Biochemist: The target is the molecular chaperone DnaK: MAAIIGIDLGTTRSAVAHIKDGEPEIIENSEGERVTPSIVAFDDGERLVGKPAKNQMVTNEENTVKSIKRHMGEDYTVTLEGEEYTPQEISSMILQKLKQDAEDKIGEEVTKAVITVPAHFDDTQRQATKDAGEIAGLEVERILNEPTAASFFSIRIR

The starting nanobody, numbered sequentially like the target: EVQLVESGGGLVEAGGSLRLSCVASGLTFSRFAMAWFRQVPGQEREFVSHISRKGDKTYYADSVKGRFTISRDNAKNAMYLQMNELKPDDTAVYYCAADLGSPKNADNLQKYNFWGQGTQVTVSS

Predicted complex (target, then binder):
């Protein structure tokens, strides 16, 4: 049976929890932290996500992206090492790291997720979020409004 | 779910030709650069060829240059490897791979996040 995870894909920080017996249990990332910076960078062909991306962004500003959530649903691209990426593509890289960190901790394949979004997200922004999950290899079971998802972990990552 | 499925492998005599296909699903294929790798048991996967998102840039390992041609058809979500003048040394399991990341370091095995299950190519003498 595949595990189900809950994801808070935030503007500056993201987090993932295992949904176990109806309760979220925050999963520490590969850096031993409960939150992952929502930052993606490319460094000479290597993708960096989270803390590694943040740690090098001052010296690699041209190939580092932060706060991509602000552009979800927009006709917008960023250029990283000469290629253009959409907000859902950048977001998928963050989701891939969260998925991998969850699989490593749970010891099971993870294929299903619930993702929280701001209540004011429109249909286009919600679809872009679902697309990001799909690109990351996740079946997005449900998009939840952040106030409705308070039980997951939005309170714990402020 | 992203899936990459190779086909077209088989047994062929030296000097012959084969055409491999890789069909993708669960992704917007035109957004991905694609590559072929091959593996002989007991060895690490070896780079064979790479093709950019649009198909306008290709790169080949020296061992296959001039004999193999990579191509893609984004309308069909497919990538191909035409293999001519096959040699016994080309015997391997051939894998397709996809990368949404940087276009640099196309021959770096670790940059590719999505892989097929492989198709066997056997070249007899």
């Amino acid at each position: 049976m595949a595990a189900i995870i809950g994801i808070d894909l935030g503007t500056t920080r993201s987090a993932v929890a295992h949904i176990k017996d109806g309760e979220p249990e925050i999963i520490e990332n590969s850096e031993g932290e409960r939150v992952t910076p929502s930052i993606v960078a490319f460094d000479d062909g290597e993708r960096l996500v989270g803390k590694p991306a943040k740690n090098q962004m001052v010296t690699n500003e041209e190939n580092t992206v932060k706060s991509i959530k602000r552009h979800m649903g927009e006709d917008y691209t960023v250029t990283l090492e000469g290629e253009e990426y959409t907000p859902q593509e950048i977001s998928s890289m963050i989701l891939q790291k969260l998925k991998q960190d969850a699989e490593d901790k749970i010891g099971e394949e993870v294929t299903k997720a619930v993702i929280t979004v701001p209540a004011h997200f429109d249909d286009t922004q919600r679809q872009a979020t679902k697309d990001a999950g799909e690109i990351a290899g996740l079946e997005v079971e449900r998009i939840l409004n952040e106030p409705t998802a308070a039980s997951f972990f939005s309170i714990r990552i402020r | 779910e992203v899936q990459l499925v190779e086909s077209g492998g088989g047994l062929v005599e030296a000097g012959g030709s084969l055409r491999l296909s890789c069909v993708a699903s669960g992704l917007t294929f035109s957004r991905f650069a694609m590559a072929w790798f091959r593996q002989v048991p007991g060895q690490e996967r070896e780079f064979v060829s790479h093709i950019s998102r649009k198909g306008d840039k290709t790169y080949y390992a020296d061992s296959v240059k001039g004999r193999f041609t990579i191509s893609r058809d984004n309308a069909k979500n497919a990538m191909y490897l035409q293999m001519n003048e096959l040699k016994p040394d080309d015997t391997a399991v051939y894998y397709c791979a996809a990368d949404l990341g940087s276009p640099k370091n196309a021959d770096n095995l670790q940059k590719y996040n999505f892989w097929g299950q492989g198709t066997q190519v056997t070249v007899s003498s």

Structural biologist: Every structure and binding outcome here is computed; nothing is measured.

Biochemist: The binder's Pro103, in CDR3, has no steady target contact. Does Pro103Lys lose affinity?

Structural biologist: Yes, predicted affinity falls sharply, with no reliable pose. Contacts don't explain it; proline's rigidity may shape the loop.

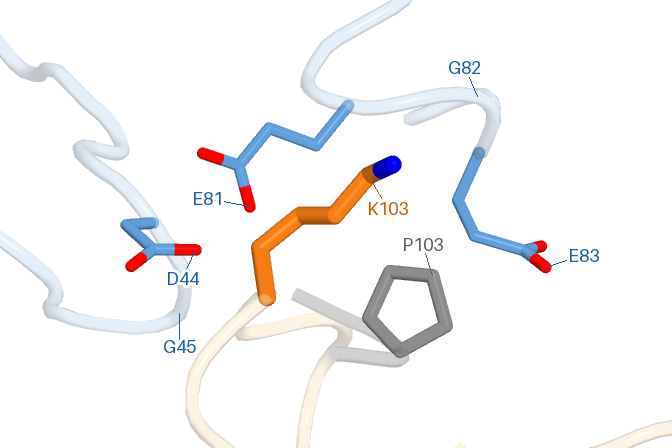
Pro103Lys overlaid on the earlier pose near target Asp44, Gly45 and Glu83, with the old side chain gray, the new orange and target residues blue. Each close-up shows one of several predicted models, with close polar atoms joined by dashes; the discussion ignores those that don't recur across predictions.

Biochemist: Arg53, in CDR2, salt-bridges target Glu83, hydrogen-bonds to Glu84's backbone and rests against Tyr85. Does Arg53Tyr cost us anything?

Structural biologist: Yes, a great deal of predicted binding, and the placement becomes uncertain. Tyrosine lacks the positive charge this acidic strand probably favors.

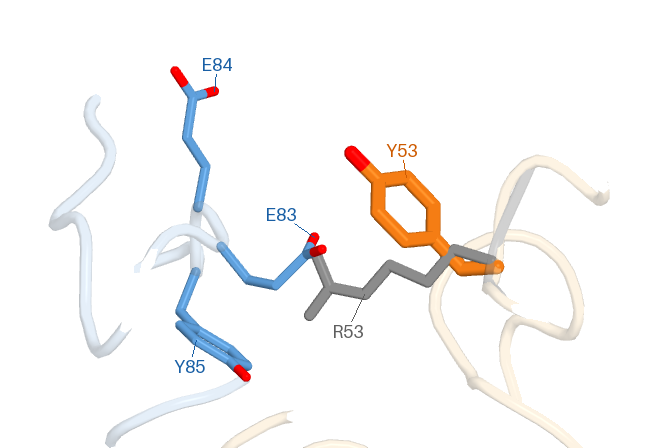
Arg53Tyr overlaid on the earlier pose beside target Glu83, Glu84 and Tyr85.

Biochemist: Lys111, in CDR3, makes no consistent contact. Is Lys111Phe stronger or weaker?

Structural biologist: Stronger, by prediction, so it becomes the current lead. The ring lies against target Arg47, and its backbone hydrogen-bonds to target Gln96. An aromatic face plausibly suits arginine better than another positive charge does. The binder's Phe32, Arg53 and Ser102 also gain contacts.

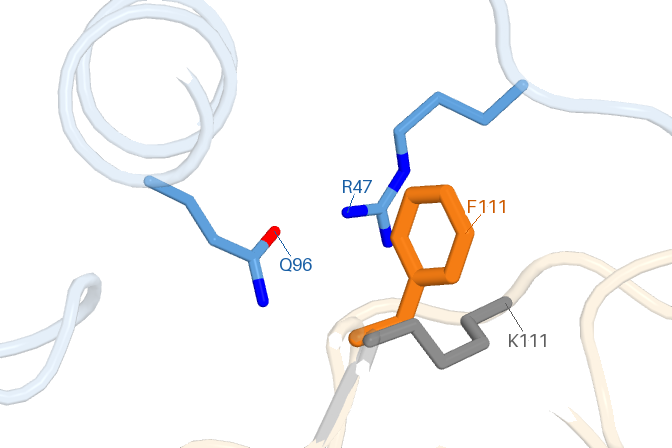
Lys111Phe with target Arg47 and Gln96, the old binder overlaid on the new pose.

Biochemist: Phe32, in CDR1, now touches target Ile135. What happens with Phe32Trp?

Structural biologist: Predicted binding weakens. Tryptophan still reaches Ile135, but the binder's Leu100 no longer does. Despite new hydrogen bonds, salt bridges to target Glu89 and Arg47 disappear. The larger ring may displace its neighbors.

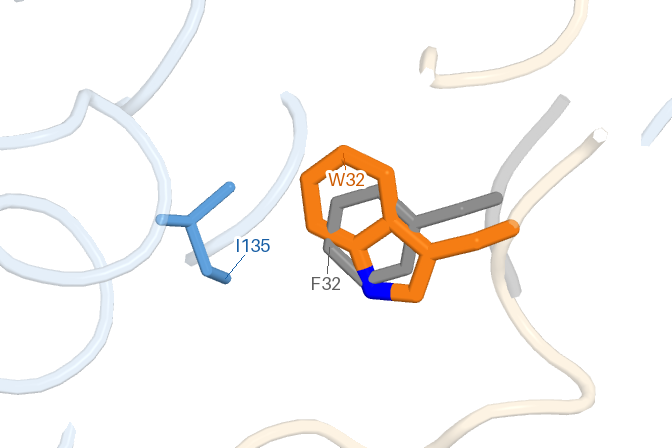
Phe32Trp beside target Ile135.

Biochemist: Gly101, in CDR3, grazes target Phe42, Arg47 and Tyr85. Does Gly101Glu hold the target more firmly than the current lead?

Structural biologist: No, less firmly in the model. The glutamate sits near target Glu83, where like charges may repel, and the binder's Arg53 loses its bridge to target Glu89.

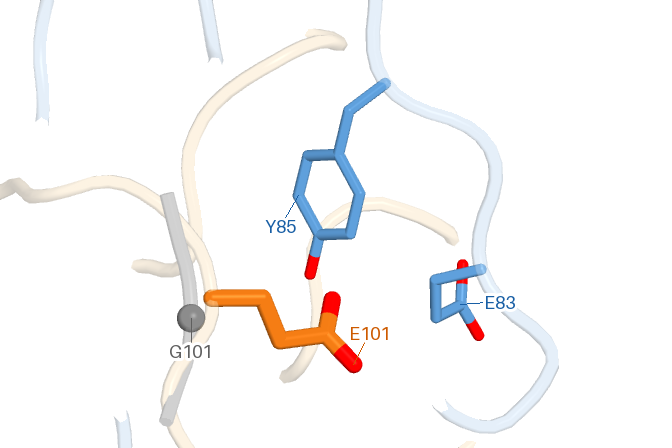
Gly101Glu near target Glu83 and Tyr85.

Biochemist: Lys104, in CDR3, lies along target Asp44, Gly45 and Glu46, salt-bridging Asp44 and pairing backbones with Gly45. Does Lys104Gln outperform the current lead?

Structural biologist: No, it is predicted to underperform. Glutamine keeps only the packing against Gly45. Lysine's charge probably anchors CDR3 to this acidic loop.

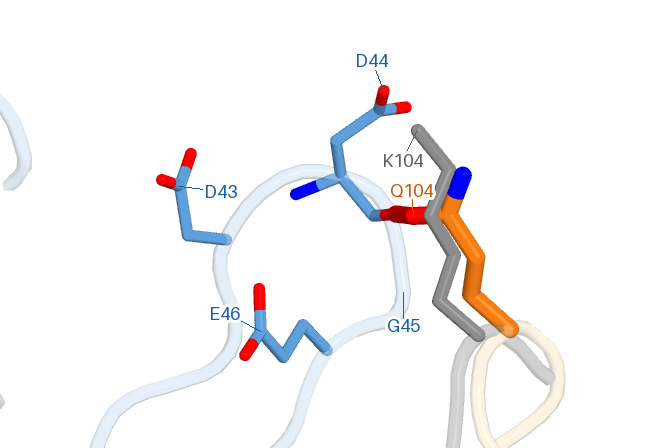
Lys104Gln beside target Asp44, Gly45 and Glu46.

Biochemist: Back at Gly101, with its glancing contacts, does Gly101Gln lose affinity?

Structural biologist: Yes, predicted affinity drops. Glutamine leans on target Glu83, while the binder's Ser102 loses its hydrogen bonds to the backbones of target Gly45 and Arg47. Since glutamine is neutral, repulsion can't be the whole story here; the loop may need glycine's smallness or flexibility.

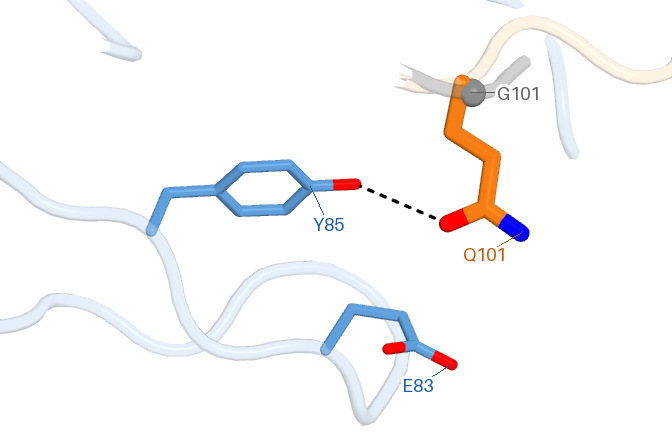
Gly101Gln near target Glu83 and Tyr85.

Biochemist: Our Phe111 contacts target Arg47 with its ring and Gln96 with its backbone. Is there a cost to Phe111Thr?

Structural biologist: Yes, computed binding declines. The backbone bond survives, but the Arg47 packing goes, as do the neighboring Gln110's contacts with the target. That suggests the ring itself helps, beyond simply replacing lysine.

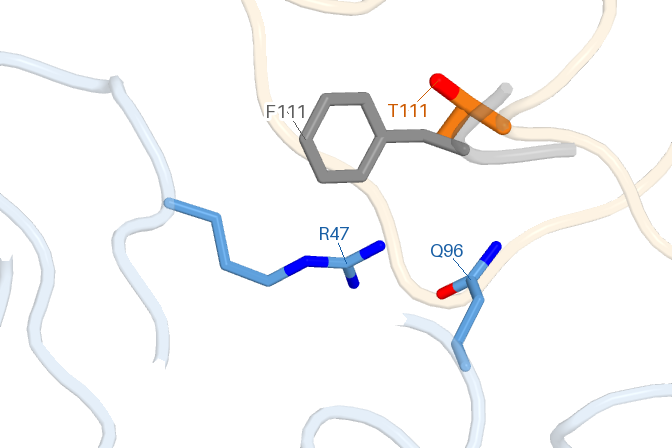
Phe111Thr with target Arg47 and Gln96.

Biochemist: Our Arg53 now bridges both target Glu83 and Glu89, and still contacts Glu84 and Tyr85. Arg53Ile: stronger or weaker?

Structural biologist: Far weaker in the prediction, with no trustworthy pose. A branched hydrocarbon can supply neither salt bridges nor a side-chain hydrogen bond.

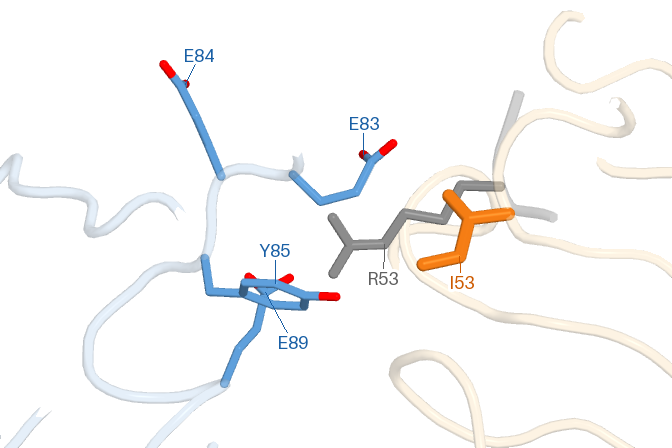
Arg53Ile with target Glu83, Glu84, Tyr85 and Glu89.

Biochemist: Gln110, in CDR3, touches target Gln100 and hydrogen-bonds through its backbone to Gln96. What if we go with Gln110Arg?

Structural biologist: Predicted binding improves, and this mutant becomes the current lead, keeping Phe111. Arginine hydrogen-bonds to target Gln100 and salt-bridges Glu103 and Asp104 on the same helix. Its length and charge likely let it engage acids that glutamine left unused. The binder's Gly101 also gains a backbone hydrogen bond to target Arg47.

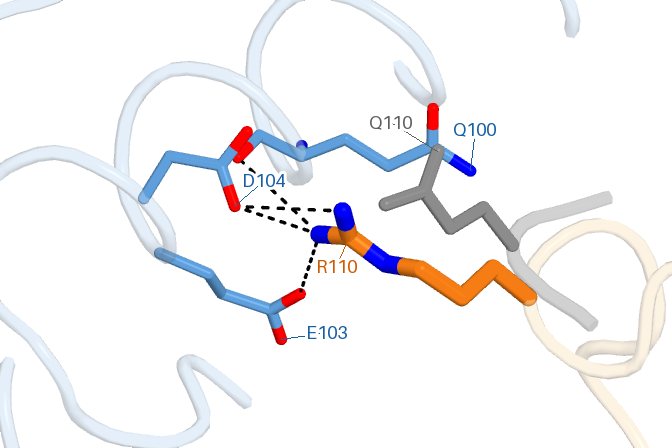
Gln110Arg with target Gln100, Glu103 and Asp104.

Biochemist: Our Arg53 retains its bridges to target Glu83 and Glu89. Does Arg53Asn grip more firmly than the current lead?

Structural biologist: No, its expected grip is looser. Asparagine only brushes Glu83, though the binder's Lys54 picks up that salt bridge, perhaps softening the loss. Aromatic, aliphatic and polar replacements all trail arginine, suggesting that reach and positive charge matter.

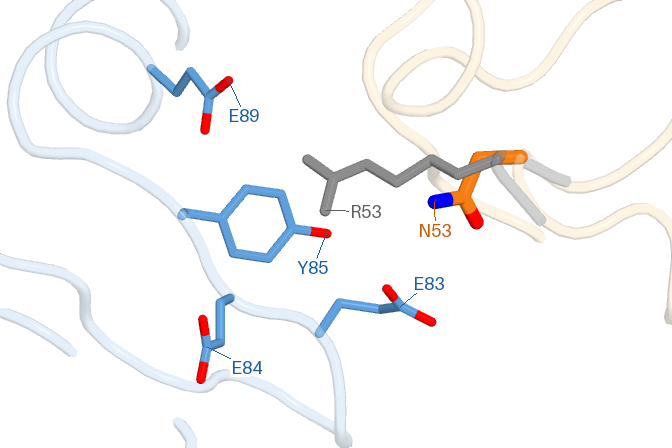
Arg53Asn with target Glu83, Glu84, Tyr85 and Glu89.

Biochemist: Our Gly101 now has that backbone bond to target Arg47. Is it fair to say Gly101Phe beats the current lead?

Structural biologist: No, it is predicted to fall short. The bond persists, so contacts don't explain the decline. With acidic, neutral polar and aromatic side chains all behind, glycine's conformational freedom is a plausible reason.

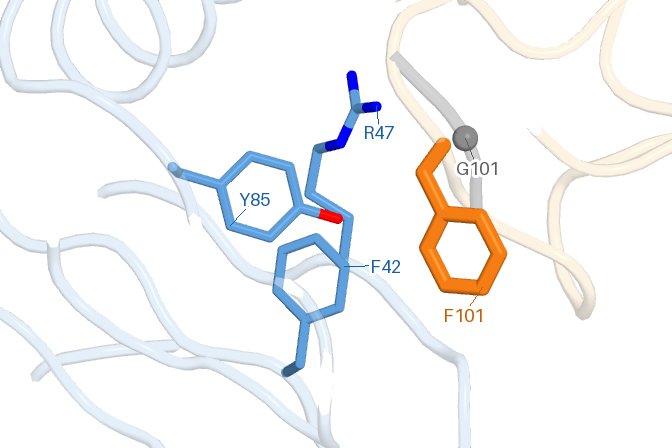
Gly101Phe near target Phe42, Arg47 and Tyr85.

Biochemist: Asp99, in CDR3, salt-bridges target Arg47. Does Asp99Arg give up affinity?

Structural biologist: Yes, the predicted loss is large. The new arginine finds no stable contact, and the binder's Gly101 and Ser102 lose their hydrogen bonds to Arg47. Reversing the charge probably unsettles that whole network, so positive charge doesn't suit every part of this target.

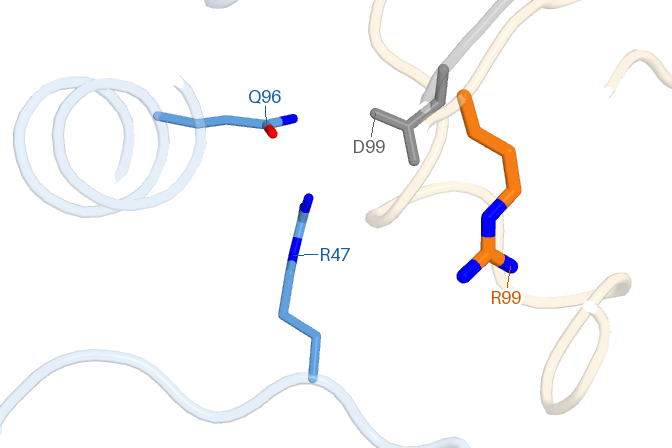
Asp99Arg with target Arg47 and Gln96.

Biochemist: Phe114, in CDR3, sits against target Ile135. Does Phe114Leu cost anything?

Structural biologist: Yes, modelled binding suffers. Leucine still touches Ile135, but the binder's Arg110 loses its Gln100 packing and Glu103 salt bridge on the target. The bigger ring may help position this stretch of CDR3.

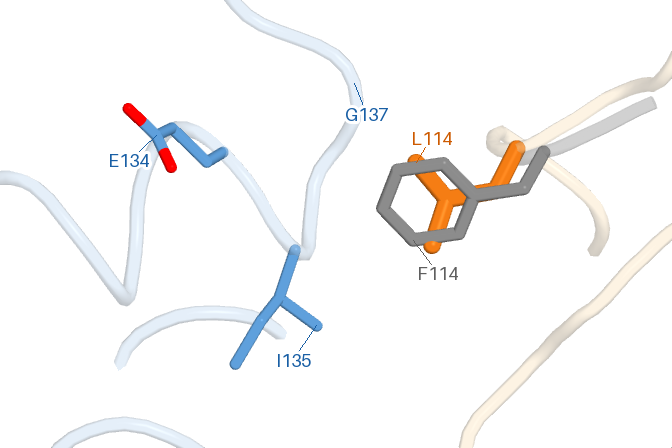
Phe114Leu near target Glu134, Ile135 and Gly137.

Biochemist: Arg31, in CDR1, salt-bridges target Glu89 and hydrogen-bonds to Glu84's backbone. Stronger or weaker with Arg31His?

Structural biologist: Weaker, as predicted by the model. Histidine touches and hydrogen-bonds to Glu89, but the salt bridge and the Glu84 bond are gone. It is shorter and mostly uncharged, which likely accounts for both.

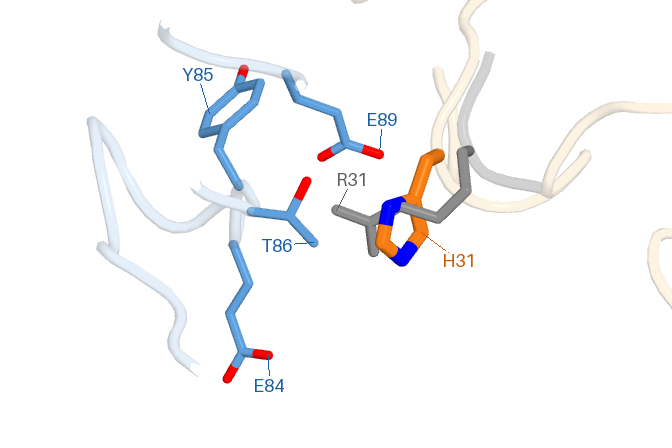
Arg31His with target Glu84, Tyr85 and Glu89.

Biochemist: Ser102, in CDR3, hydrogen-bonds to the backbones of target Gly45 and Arg47. What does Ser102Glu do?

Structural biologist: Predicted binding gets much weaker. Glutamate merely rests against Gly45, and the binder's Gly101 and Pro103 lose contacts too. A small hydroxyl can nestle against backbone, whereas a longer carboxylate probably fits poorly in this already acidic region.

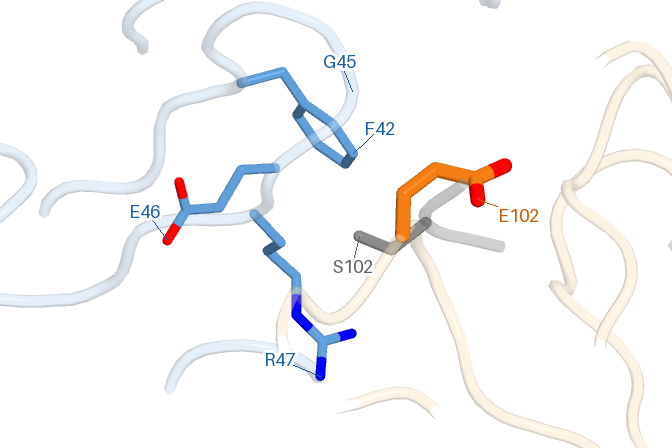
Ser102Glu near target Gly45, Glu46 and Arg47.

Biochemist: Our Phe32 still contacts target Ile135. With Arg110 present, does Phe32Trp bind more firmly than the current lead?

Structural biologist: No, less firmly, the prediction says. Tryptophan keeps that contact, but again the binder's Leu100 loses Ile135 and Asp99 loses target Arg47. Seeing this in both backgrounds supports the idea that the ring is too bulky.

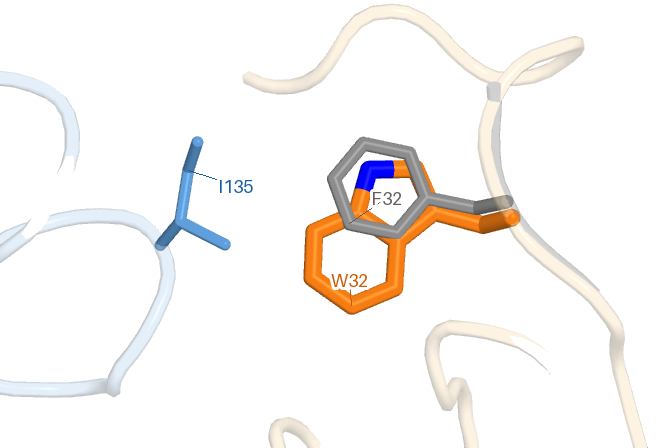
Phe32Trp beside target Ile135.

Biochemist: Which design comes out best overall?

Structural biologist: The Gln110Arg/Lys111Phe mutant, predicted to bind far better than the start, with a confidently modelled interface: EVQLVESGGGLVEAGGSLRLSCVASGLTFSRFAMAWFRQVPGQEREFVSHISRKGDKTYYADSVKGRFTISRDNAKNAMYLQMNELKPDDTAVYYCAADLGSPKNADNLRFYNFWGQGTQVTVSS

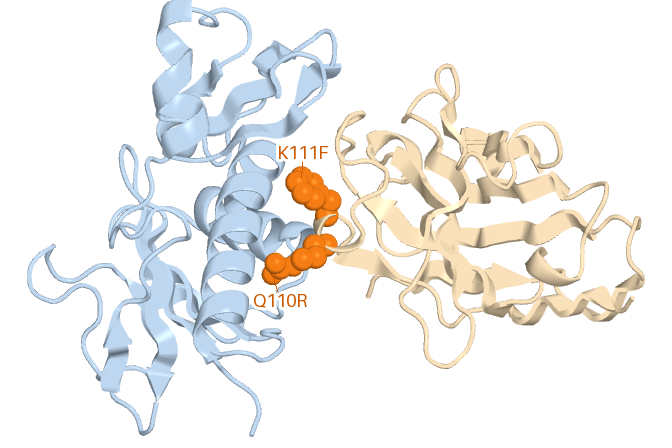
The final complex, with the target pale blue, the binder pale orange and the side chains changed from the start as orange spheres.

Biochemist: So what does this target want from a binder?

Structural biologist: The predictions favor long, positive side chains facing its acidic patches: binder Arg31 and Arg53 at target Glu83 and Glu89, Lys104 at target Asp44, and Arg110 at target Glu103 and Asp104. Target Arg47 calls for different partners, an acid at binder position 99 and an aromatic ring at 111.

Around target Ile135, the models favor the binder's hydrophobic cluster of Phe32, Leu100 and Phe114, and size seems to matter: tryptophan at 32 and leucine at 114 both fare worse. In CDR3, they favor keeping Gly101, Ser102 and Pro103, which appear to fit the loop against the target's Gly45 and Arg47.

They argue against neutralizing those positive anchors, reversing the charge at 99, replacing the proline with lysine, or putting bulk or negative charge at binder positions 101 and 102.